A tyrosine in a loop, one residue from the end of the chain, is the most distinctive feature of this site on the molybdopterin converting factor small subunit from Bacteroidota. The site also includes strands and a helical surface that mixes aromatic and charged side chains.

Target sequence: MKKILLLFFALLNFATCRGQSAYVILKDKETITDLITIYKVLPESSTTTELSEAELDLVKKASIEYIKDFNTAISEEFRKRGERKKYAKMYQIENLSNYKIQYVPYLNGKGEKEIWINGFCNDFDKDWRRELIHVFDGGNCYFTIRLNLTTGERLGIGTNGYA

Starting nanobody: QVQLQESGGGLVQAGGSLRLSCAASRSGLIIIAINWYRQPPGMQRELVATIIAGIKPFYADSVKGRFTISRDRARNTVYLQMNSLKPEDTGVYYCNALFFGQRTLKFYDYWGQGTQVTVSS

The predicted pose of the binder on its target:
Amino acid sequence: MKKILLLFFALLNFATCRGQSAYVILKDKETITDLITIYKVLPESSTTTELSEAELDLVKKASIEYIKDFNTAISEEFRKRGERKKYAKMYQIENLSNYKIQYVPYLNGKGEKEIWINGFCNDFDKDWRRELIHVFDGGNCYFTIRLNLTTGERLGIGTNGYA
Amino acid sequence: QVQLQESGGGLVQAGGSLRLSCAASRSGLIIIAINWYRQPPGMQRELVATIIAGIKPFYADSVKGRFTISRDRARNTVYLQMNSLKPEDTGVYYCNALFFGQRTLKFYDYWGQGTQVTVSS
């Protein structure tokens, strides 16, 4: 009885630990400035802010739902057009545990809190916990998500293109 | 909004060459695929060539080896190089693009106005 209960508890804990991605929150002014000026992915009006643990939990949940809807839309379109299912997978975001994630919170011009989410499977041996990983190719090894945490609005999701 | 503009059509002698261009304007949409179709006089529109990111270009059997599709990503332009042209290649050539809306999660098909290609014998 005790052995079976301990094994069940251990299996439950093991399952809950396996699905998490390594992540960092990048919130410094240099990061925001680079995203505005060099990479041109954030609005000019963007400014720095903090991200609480509770806000990060909401972001993670919203991201999972957005990814689910994104992958579904791609699968439906490829099925509708008679294209093989494997081509759909080149654009889809699957197995989040294979990605490292950079969360970048910021305020928009209205003072609403938004987040830019940068996922990647290859960091090119850079210190990704301190510097942005930004690549224009590489397909679904790279994805981005933007969310408005204040309004709940979905601002965009996608993977990179292929060379 | 998305705008597709074809150019490069005209009159050419059999055995000659033409290069068609399809320029797309950006509007926050991701290009999934670009296709060239043609409509011969009195016939239905038919697929000629397809370019999908990350996949080898695809050609109709009737043009394979003579036509080449290519993409200039910097200019958002797709080209159709047409060599060894034959009278049966005569028709209106259309650019078609499939876009994905990152916010809407919807796919959109856009068509150009077409460009006439006439191959005389």
């Amino acid at each position: 009885m005790k052995k079976i209960l301990l094994l069940f508890f251990a299996l439950l804990n093991f399952a809950t630990c396996r699905g998490q991605s390594a992540y960092v929150i990048l919130k410094d002014k240099e990061t925001i400035t680079d995203l505005i000026t060099i990479y041109k992915v954030l609005p000019e009006s963007s400014t720095t802010t903090e991200l609480s643990e509770a806000e990060l939990d909401l972001v993670k949940k919203a991201s999972i739902e957005y990814i689910k809807d994104f992958n579904t839309a791609i699968s439906e379109e490829f099925r509708k057009r008679g294209e093989r299912k494997k081509y759909a997978k080149m654009y889809q975001i699957e197995n989040l545990s294979n990605y490292k994630i950079q969360y970048v919170p910021y305020l928009n011009g209205k003072g609403e809190k938004e987040i830019w989410i940068n996922g990647f499977c290859n960091d090119f041996d850079k210190d990704w916990r301190r510097e942005l990983i930004h690549v224009f190719d590489g397909g679904n090894c790279y994805f981005t998500i933007r969310l408005n945490l204040t309004t709940g609005e979905r601002l965009g999701i996608g993977t990179n293109g292929y060379a | 909004q998305v705008q597709l503009q074809e150019s490069g059509g005209g009159l050419v002698q059999a055995g000659g060459s033409l290069r068609l261009s399809c320029a797309a304007s950006r509007s926050g949409l991701i290009i999934i695929a670009i296709n060239w179709y043609r409509q011969p006089p009195g016939m239905q529109r038919e697929l000629v060539a397809t370019i999908i990111a990350g996949i080898k270009p695809f050609y109709a059997d009737s043009v394979k080896g003579r036509f080449t599709i290519s993409r200039d990503r910097a200019r958002n332009t797709v080209y159709l190089q047409m060599n060894s042209l034959k009278p049966e290649d005569t028709g209106v050539y259309y650019c078609n693009a499939l876009f994905f809306g990152q916010r809407t999660l919807k796919f959109y098909d856009y068509w150009g106005q077409g460009t006439q290609v006439t191959v005389s014998s």

Residues are numbered sequentially along each chain, not by an antibody scheme. At the start, the binder's CDR2 lies against target Tyr87, Met90 and Tyr91, while CDR3 covers target residues from Tyr66 to Arg81 and the strand around Ile157. Binder Arg73 hydrogen-bonds to the backbone of the loop tyrosine, Tyr162.

All structures here are computed, and each verdict comes from a predicted interface score rather than a measured affinity. Every trial makes one or more swaps in the incumbent, the best design so far.

## Trial 1: K56V

Binder Lys56, in CDR2, has no steady contact with the target. Swapping it for valine gives a design that ranks higher and becomes the incumbent. Val56 rests against target Tyr87 and Met90, while binder Ile55 trades Tyr87 for Tyr162. A compact nonpolar side chain probably suits this patch better than a flexible, charged one.

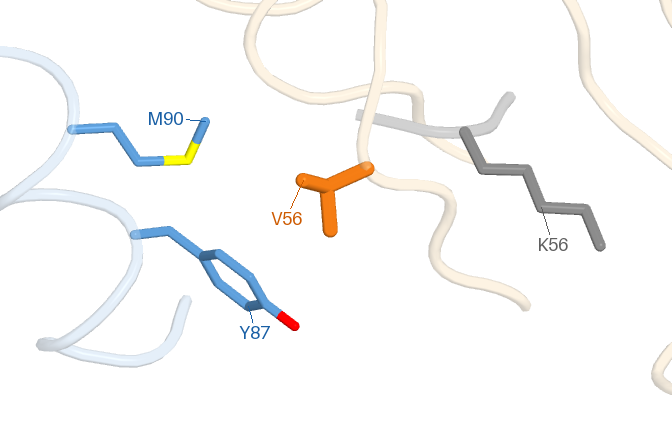
K56V beside target Tyr87 and Met90, with the old side chain gray, the new one orange and target residues blue. Each close-up shows one of several predicted models, with close polar atoms joined by dashes; the text counts only contacts that most of the models share.

## Trial 2: V56I

Isoleucine adds one carbon to the valine touching target Tyr87 and Met90. The score is essentially unchanged, so Val56 stays. Ile56 meets the same two residues, suggesting that the extra carbon fits but adds little.

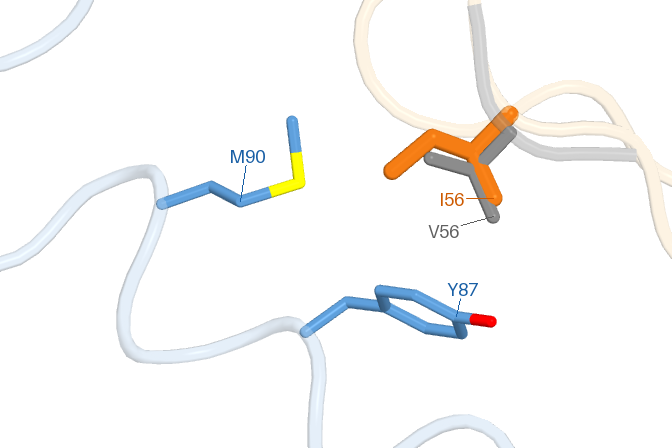
V56I beside target Tyr87 and Met90.

## Trial 3: I52F

In CDR2, Ile52 leans on target Phe78. Phenylalanine here is superior by the score and is carried forward. Its ring keeps Phe78 and also reaches target Arg84 and Tyr87. Arg84 gains hydrogen bonds from binder Asn35 and Thr50 and a contact with binder Leu47, so the benefit may come both from the broad ring and from a better fit around it.

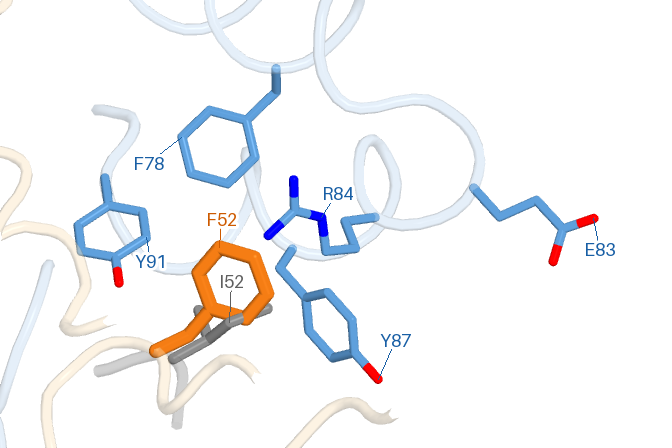
I52F among target Phe78, Arg84, Tyr87 and Tyr91.

## Trial 4: I32Y, F58I and F107H

This trial changes one residue in each CDR. Binder Ile32 touches target Phe78 and Tyr91, binder Phe58 touches Arg84, and binder Phe107 covers Ala73, Ile74 and Glu77. The variant ranks far lower and is dropped. It has no reliably modelled binding position, so its contacts cannot be read. A more polar ring at 107 might suit Ala73 and Ile74 poorly, but no single swap can be blamed.

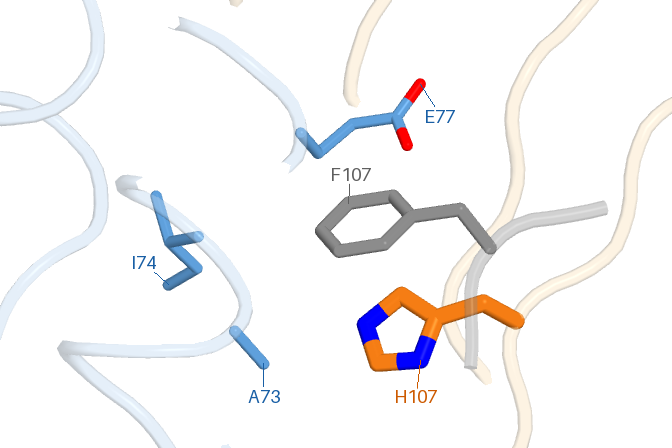
F107H, superimposed on the earlier design's pose, with target Ala73, Ile74 and Glu77.

## Trial 5: R103K

Arg103 of CDR3 forms a salt bridge with target Glu153 and lies against Leu155. Lysine is predicted to be tolerated without benefit, and the incumbent stands. Both contacts persist, which suggests that either long, positive side chain serves here.

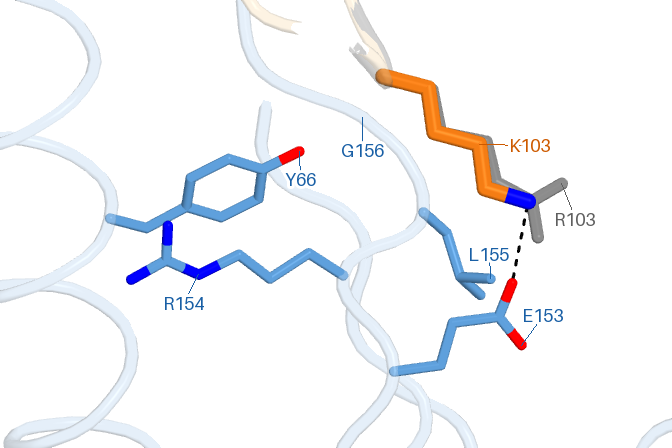
R103K near target Tyr66, Glu153 and Leu155.

## Trial 6: F52Y, L98Y and F107V

Binder Phe52, against target Phe78, Arg84 and Tyr87, gains a hydroxyl. In CDR3, Leu98, against target Arg81, becomes aromatic, and Phe107, over target Ala73, Ile74 and Glu77, shrinks to valine. The result is a large predicted loss, and none of the swaps is kept. No trustworthy complex emerges. A buried hydroxyl, crowding at 98 and lost packing at 107 are all possible causes.

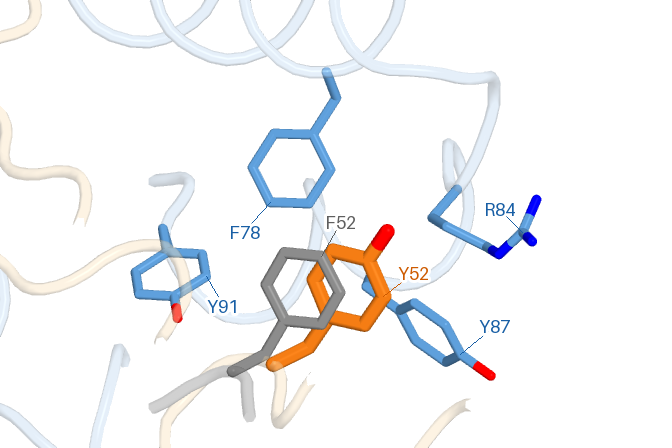
F52Y with target Phe78, Arg84, Tyr87 and Tyr91.

## Trial 7: L98W, L105M and F107H

All three swaps fall in CDR3. Leu98 touches target Arg81, Leu105 sits among target Tyr66, Asp69 and Phe70, and Phe107 covers target Ala73, Ile74 and Glu77. The variant is expected to be a far weaker binder and is set aside. Again its placement is uncertain. Trials 4, 6 and 7 all remove Phe107, which points to that ring as important, although none isolates it.

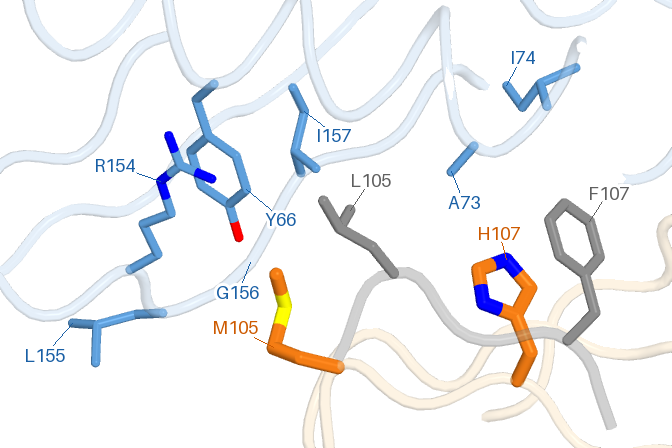
L105M and F107H, superimposed on the earlier design's pose, near target Tyr66, Ala73, Ile74 and Ile157.

## Trial 8: N35Q

Glutamine lengthens CDR1's Asn35, which hydrogen-bonds to target Arg84. The two designs rank about level, and Asn35 remains. Gln35 loses the bond and only grazes target Arg81, so that bond alone seems to count for little.

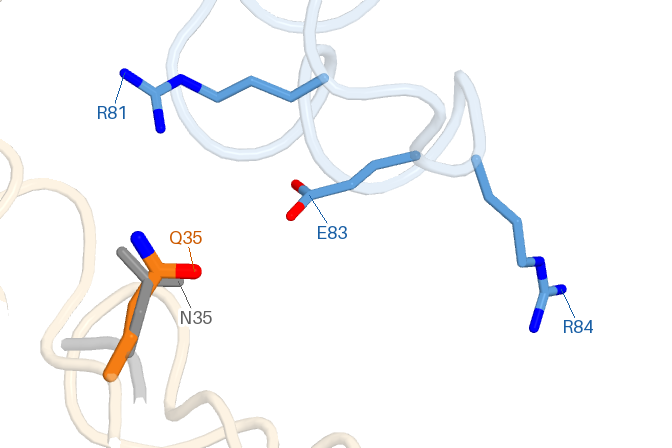
N35Q near target Arg81, Glu83 and Arg84.

## Trial 9: I31P, F58W and Q102R

Ile31 in CDR1 has no steady partner, and Phe58 in CDR2 touches target Arg84. Gln102 in CDR3 rests on target Ile157 and shares a backbone hydrogen bond with it. Together the swaps are predicted to be advantageous, and all three enter the incumbent.

Arg102 keeps the Ile157 contacts, adds hydrogen bonds to target Thr144 and touches Gly158. Trp58 only brushes target Arg84 and Tyr87, and Pro31 makes no steady contact. Arginine's reach, a larger ring or a loop stiffened by proline could each contribute, but this trial cannot separate them.

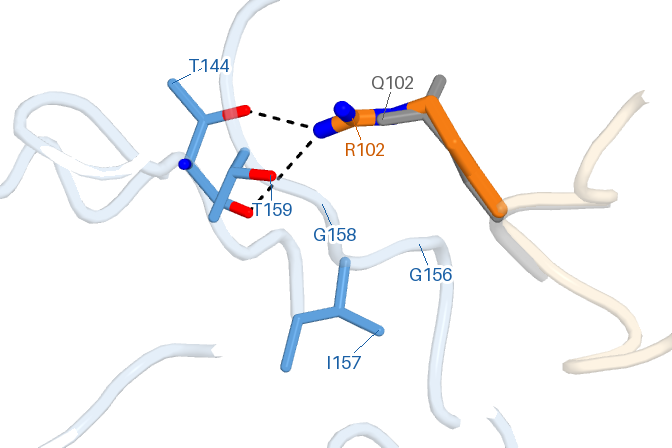
Q102R with target Thr144, Ile157 and Gly158.

## Trial 10: P57L

Pro57 in CDR2 makes only glancing contact with target Tyr87. Leucine is inferior by the score, so proline stays. Leu57 touches Tyr87 just as lightly, but binder Ile55 loses target Tyr162 and binder Phe107 loses Ala73. Proline may matter because it restricts the backbone and so positions other residues.

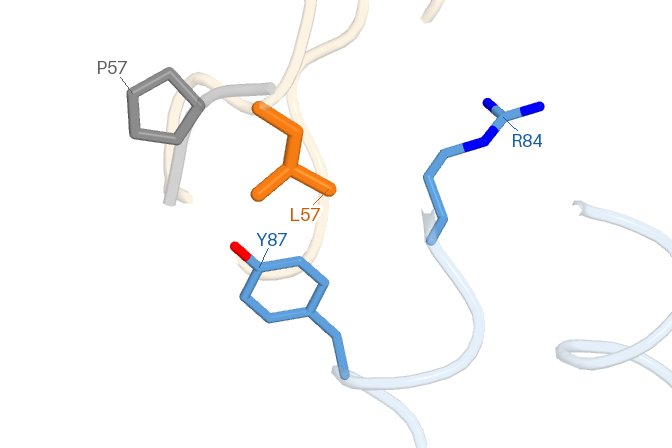
P57L near target Arg84 and Tyr87.

## Trial 11: A33M

Methionine replaces Ala33, a CDR1 residue without a steady target contact. The swap brings a predicted gain and is kept. Met33 reaches target Phe78, plausibly filling space that alanine leaves empty. Nearby, binder Phe52 picks up target Met90, and binder Arg71 takes over from Arg73 in bonding to the backbone of target Ala163. The gain comes even though target Arg81 loses both its contact with binder Leu98 and its salt bridge with binder Asp109.

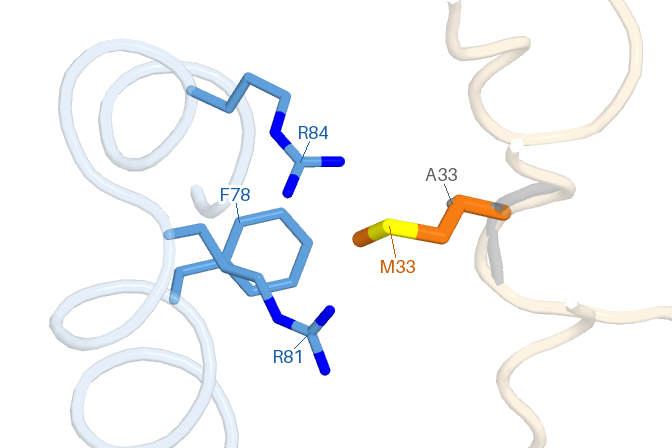
A33M with target Phe78, Arg81 and Arg84.

## Trial 12: F100I

Phe100 in CDR3 lies against target Phe70. With isoleucine the ranking hardly moves, and the incumbent is retained. Ile100 still meets Phe70, so a nonpolar side chain appears sufficient without a ring.

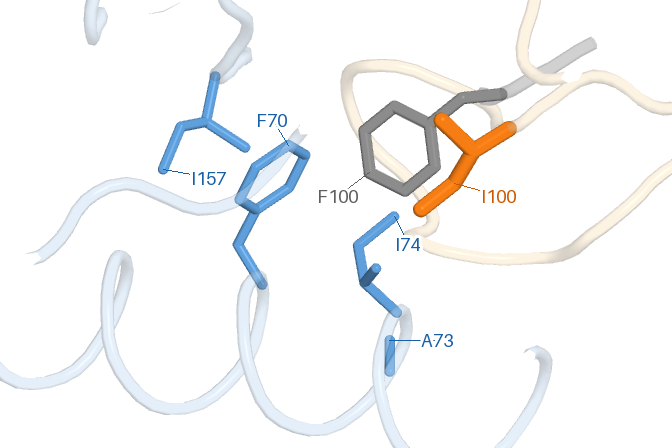
F100I near target Phe70, Ala73, Ile74 and Ile157.

## Trial 13: R102Q

Binder Arg102, which contacts target Thr144, Ile157 and Gly158, reverts to glutamine. The swap is neutral by the score, leaving arginine in place. Gln102 loses Thr144 and Gly158, keeps both Ile157 contacts and makes a backbone hydrogen bond to target Tyr66. The Thr144 bonds therefore look dispensable in this design, which cautions against crediting trial 9 to arginine.

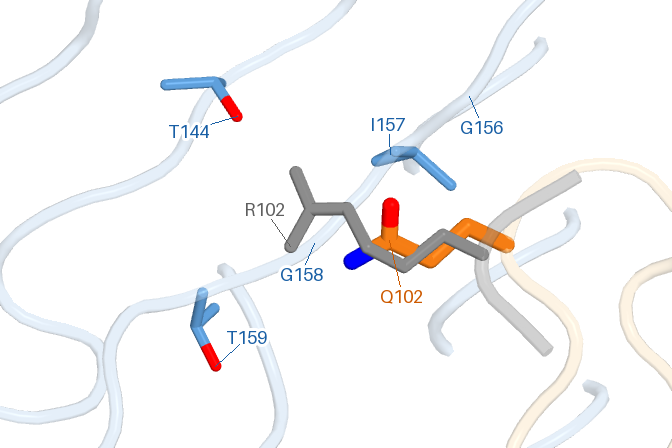
R102Q with target Thr144, Ile157 and Gly158.

## Trial 14: L98I

Leu98 of CDR3 now touches target Glu77. Its isomer isoleucine scores about the same and is not adopted. Ile98 contacts target Arg81 instead, suggesting that the carbon stem of either charged residue makes an adequate partner.

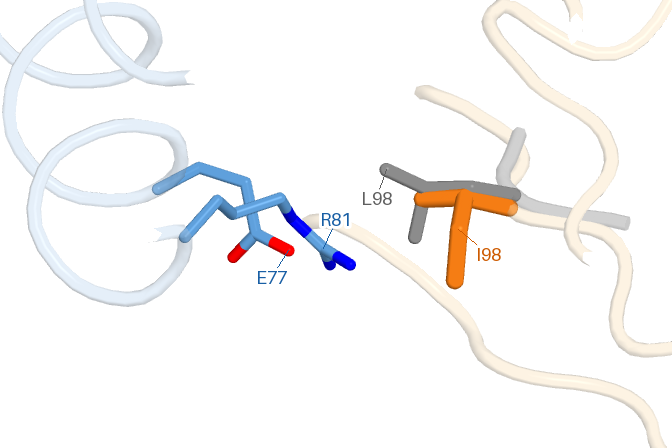
L98I beside target Glu77 and Arg81.

## Trial 15: G101N

Gly101 in CDR3 has no lasting contact with the target. Asparagine yields neither a predicted gain nor a loss, and glycine stays. Asn101 finds no partner either, probably because it lies clear of the surface, though binder Arg102 gains hydrogen bonds to target Tyr66 and Ile157.

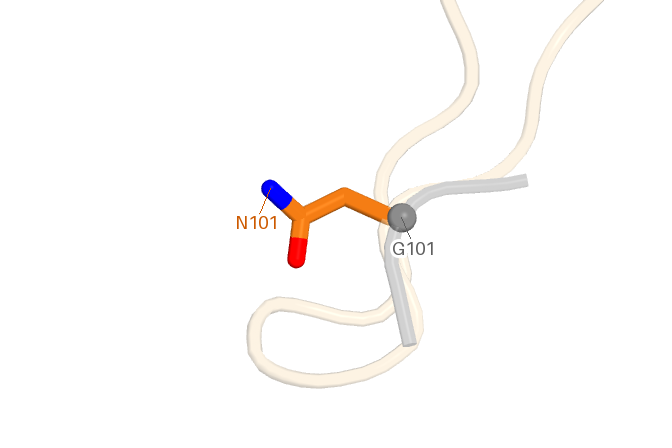
G101N, with no target residue near enough to draw.

## Trial 16: I55D

Ile55 in CDR2 rests against target Tyr162, and aspartate puts a negative charge in its place. The variant is expected to be a stronger binder and becomes the incumbent. Asp55 itself has no steady contact. Instead, binder Ile30 takes up Tyr162, binder Pro31 pairs its backbone with that of target Ala163, and binder Phe52 exchanges target Phe78 for Tyr91. Removing isoleucine may let the target's tail settle against CDR1, but the contacts reveal no role for the charge.

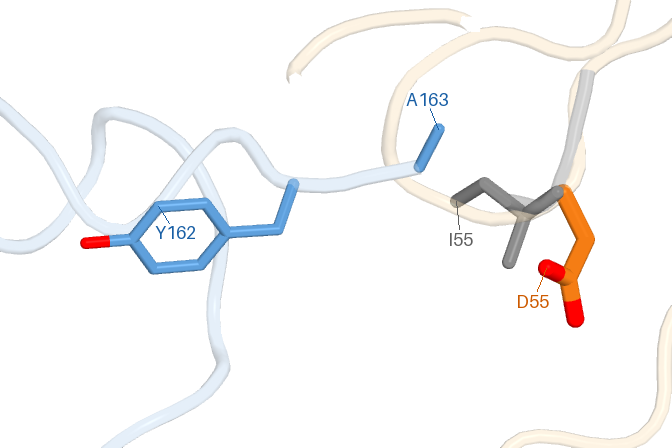
I55D near target Tyr162 and Ala163.

## What this target wants

The best design is that of trial 16, which ranks far above the start and carries I31P, A33M, I52F, I55D, K56V, F58W and Q102R.

Final sequence: QVQLQESGGGLVQAGGSLRLSCAASRSGLIPIMINWYRQPPGMQRELVATIFAGDVPWYADSVKGRFTISRDRARNTVYLQMNSLKPEDTGVYYCNALFFGRRTLKFYDYWGQGTQVTVSS

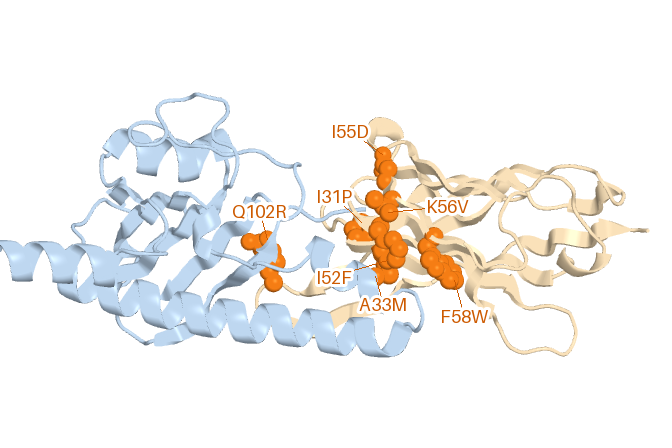
The final complex, with the target pale blue, the binder pale orange and side chains that differ from the start as orange spheres.

The predictions favor nonpolar cover for target Phe78, Tyr87, Met90 and Tyr91. The binder supplies it with methionine at 33, phenylalanine at 52 and valine or isoleucine at 56, alongside Ile32 and Ala53, whose backbones bond to Tyr91. They also favor aspartate over isoleucine at 55, with binder residues 30 and 31 meeting the target's tail.

In CDR3, the favored design keeps Leu105 and Phe107 on the helical surface, though neither is tested alone. Position 98 accepts leucine or isoleucine, and 100 accepts phenylalanine or isoleucine. Arginine or glutamine at 102 preserves the backbone bond with target Ile157, and arginine or lysine at 103 pairs with target Glu153.

The predictions argue against lysine at binder position 56, leucine in place of Pro57, and changing several packed residues at once when Phe107 is among them.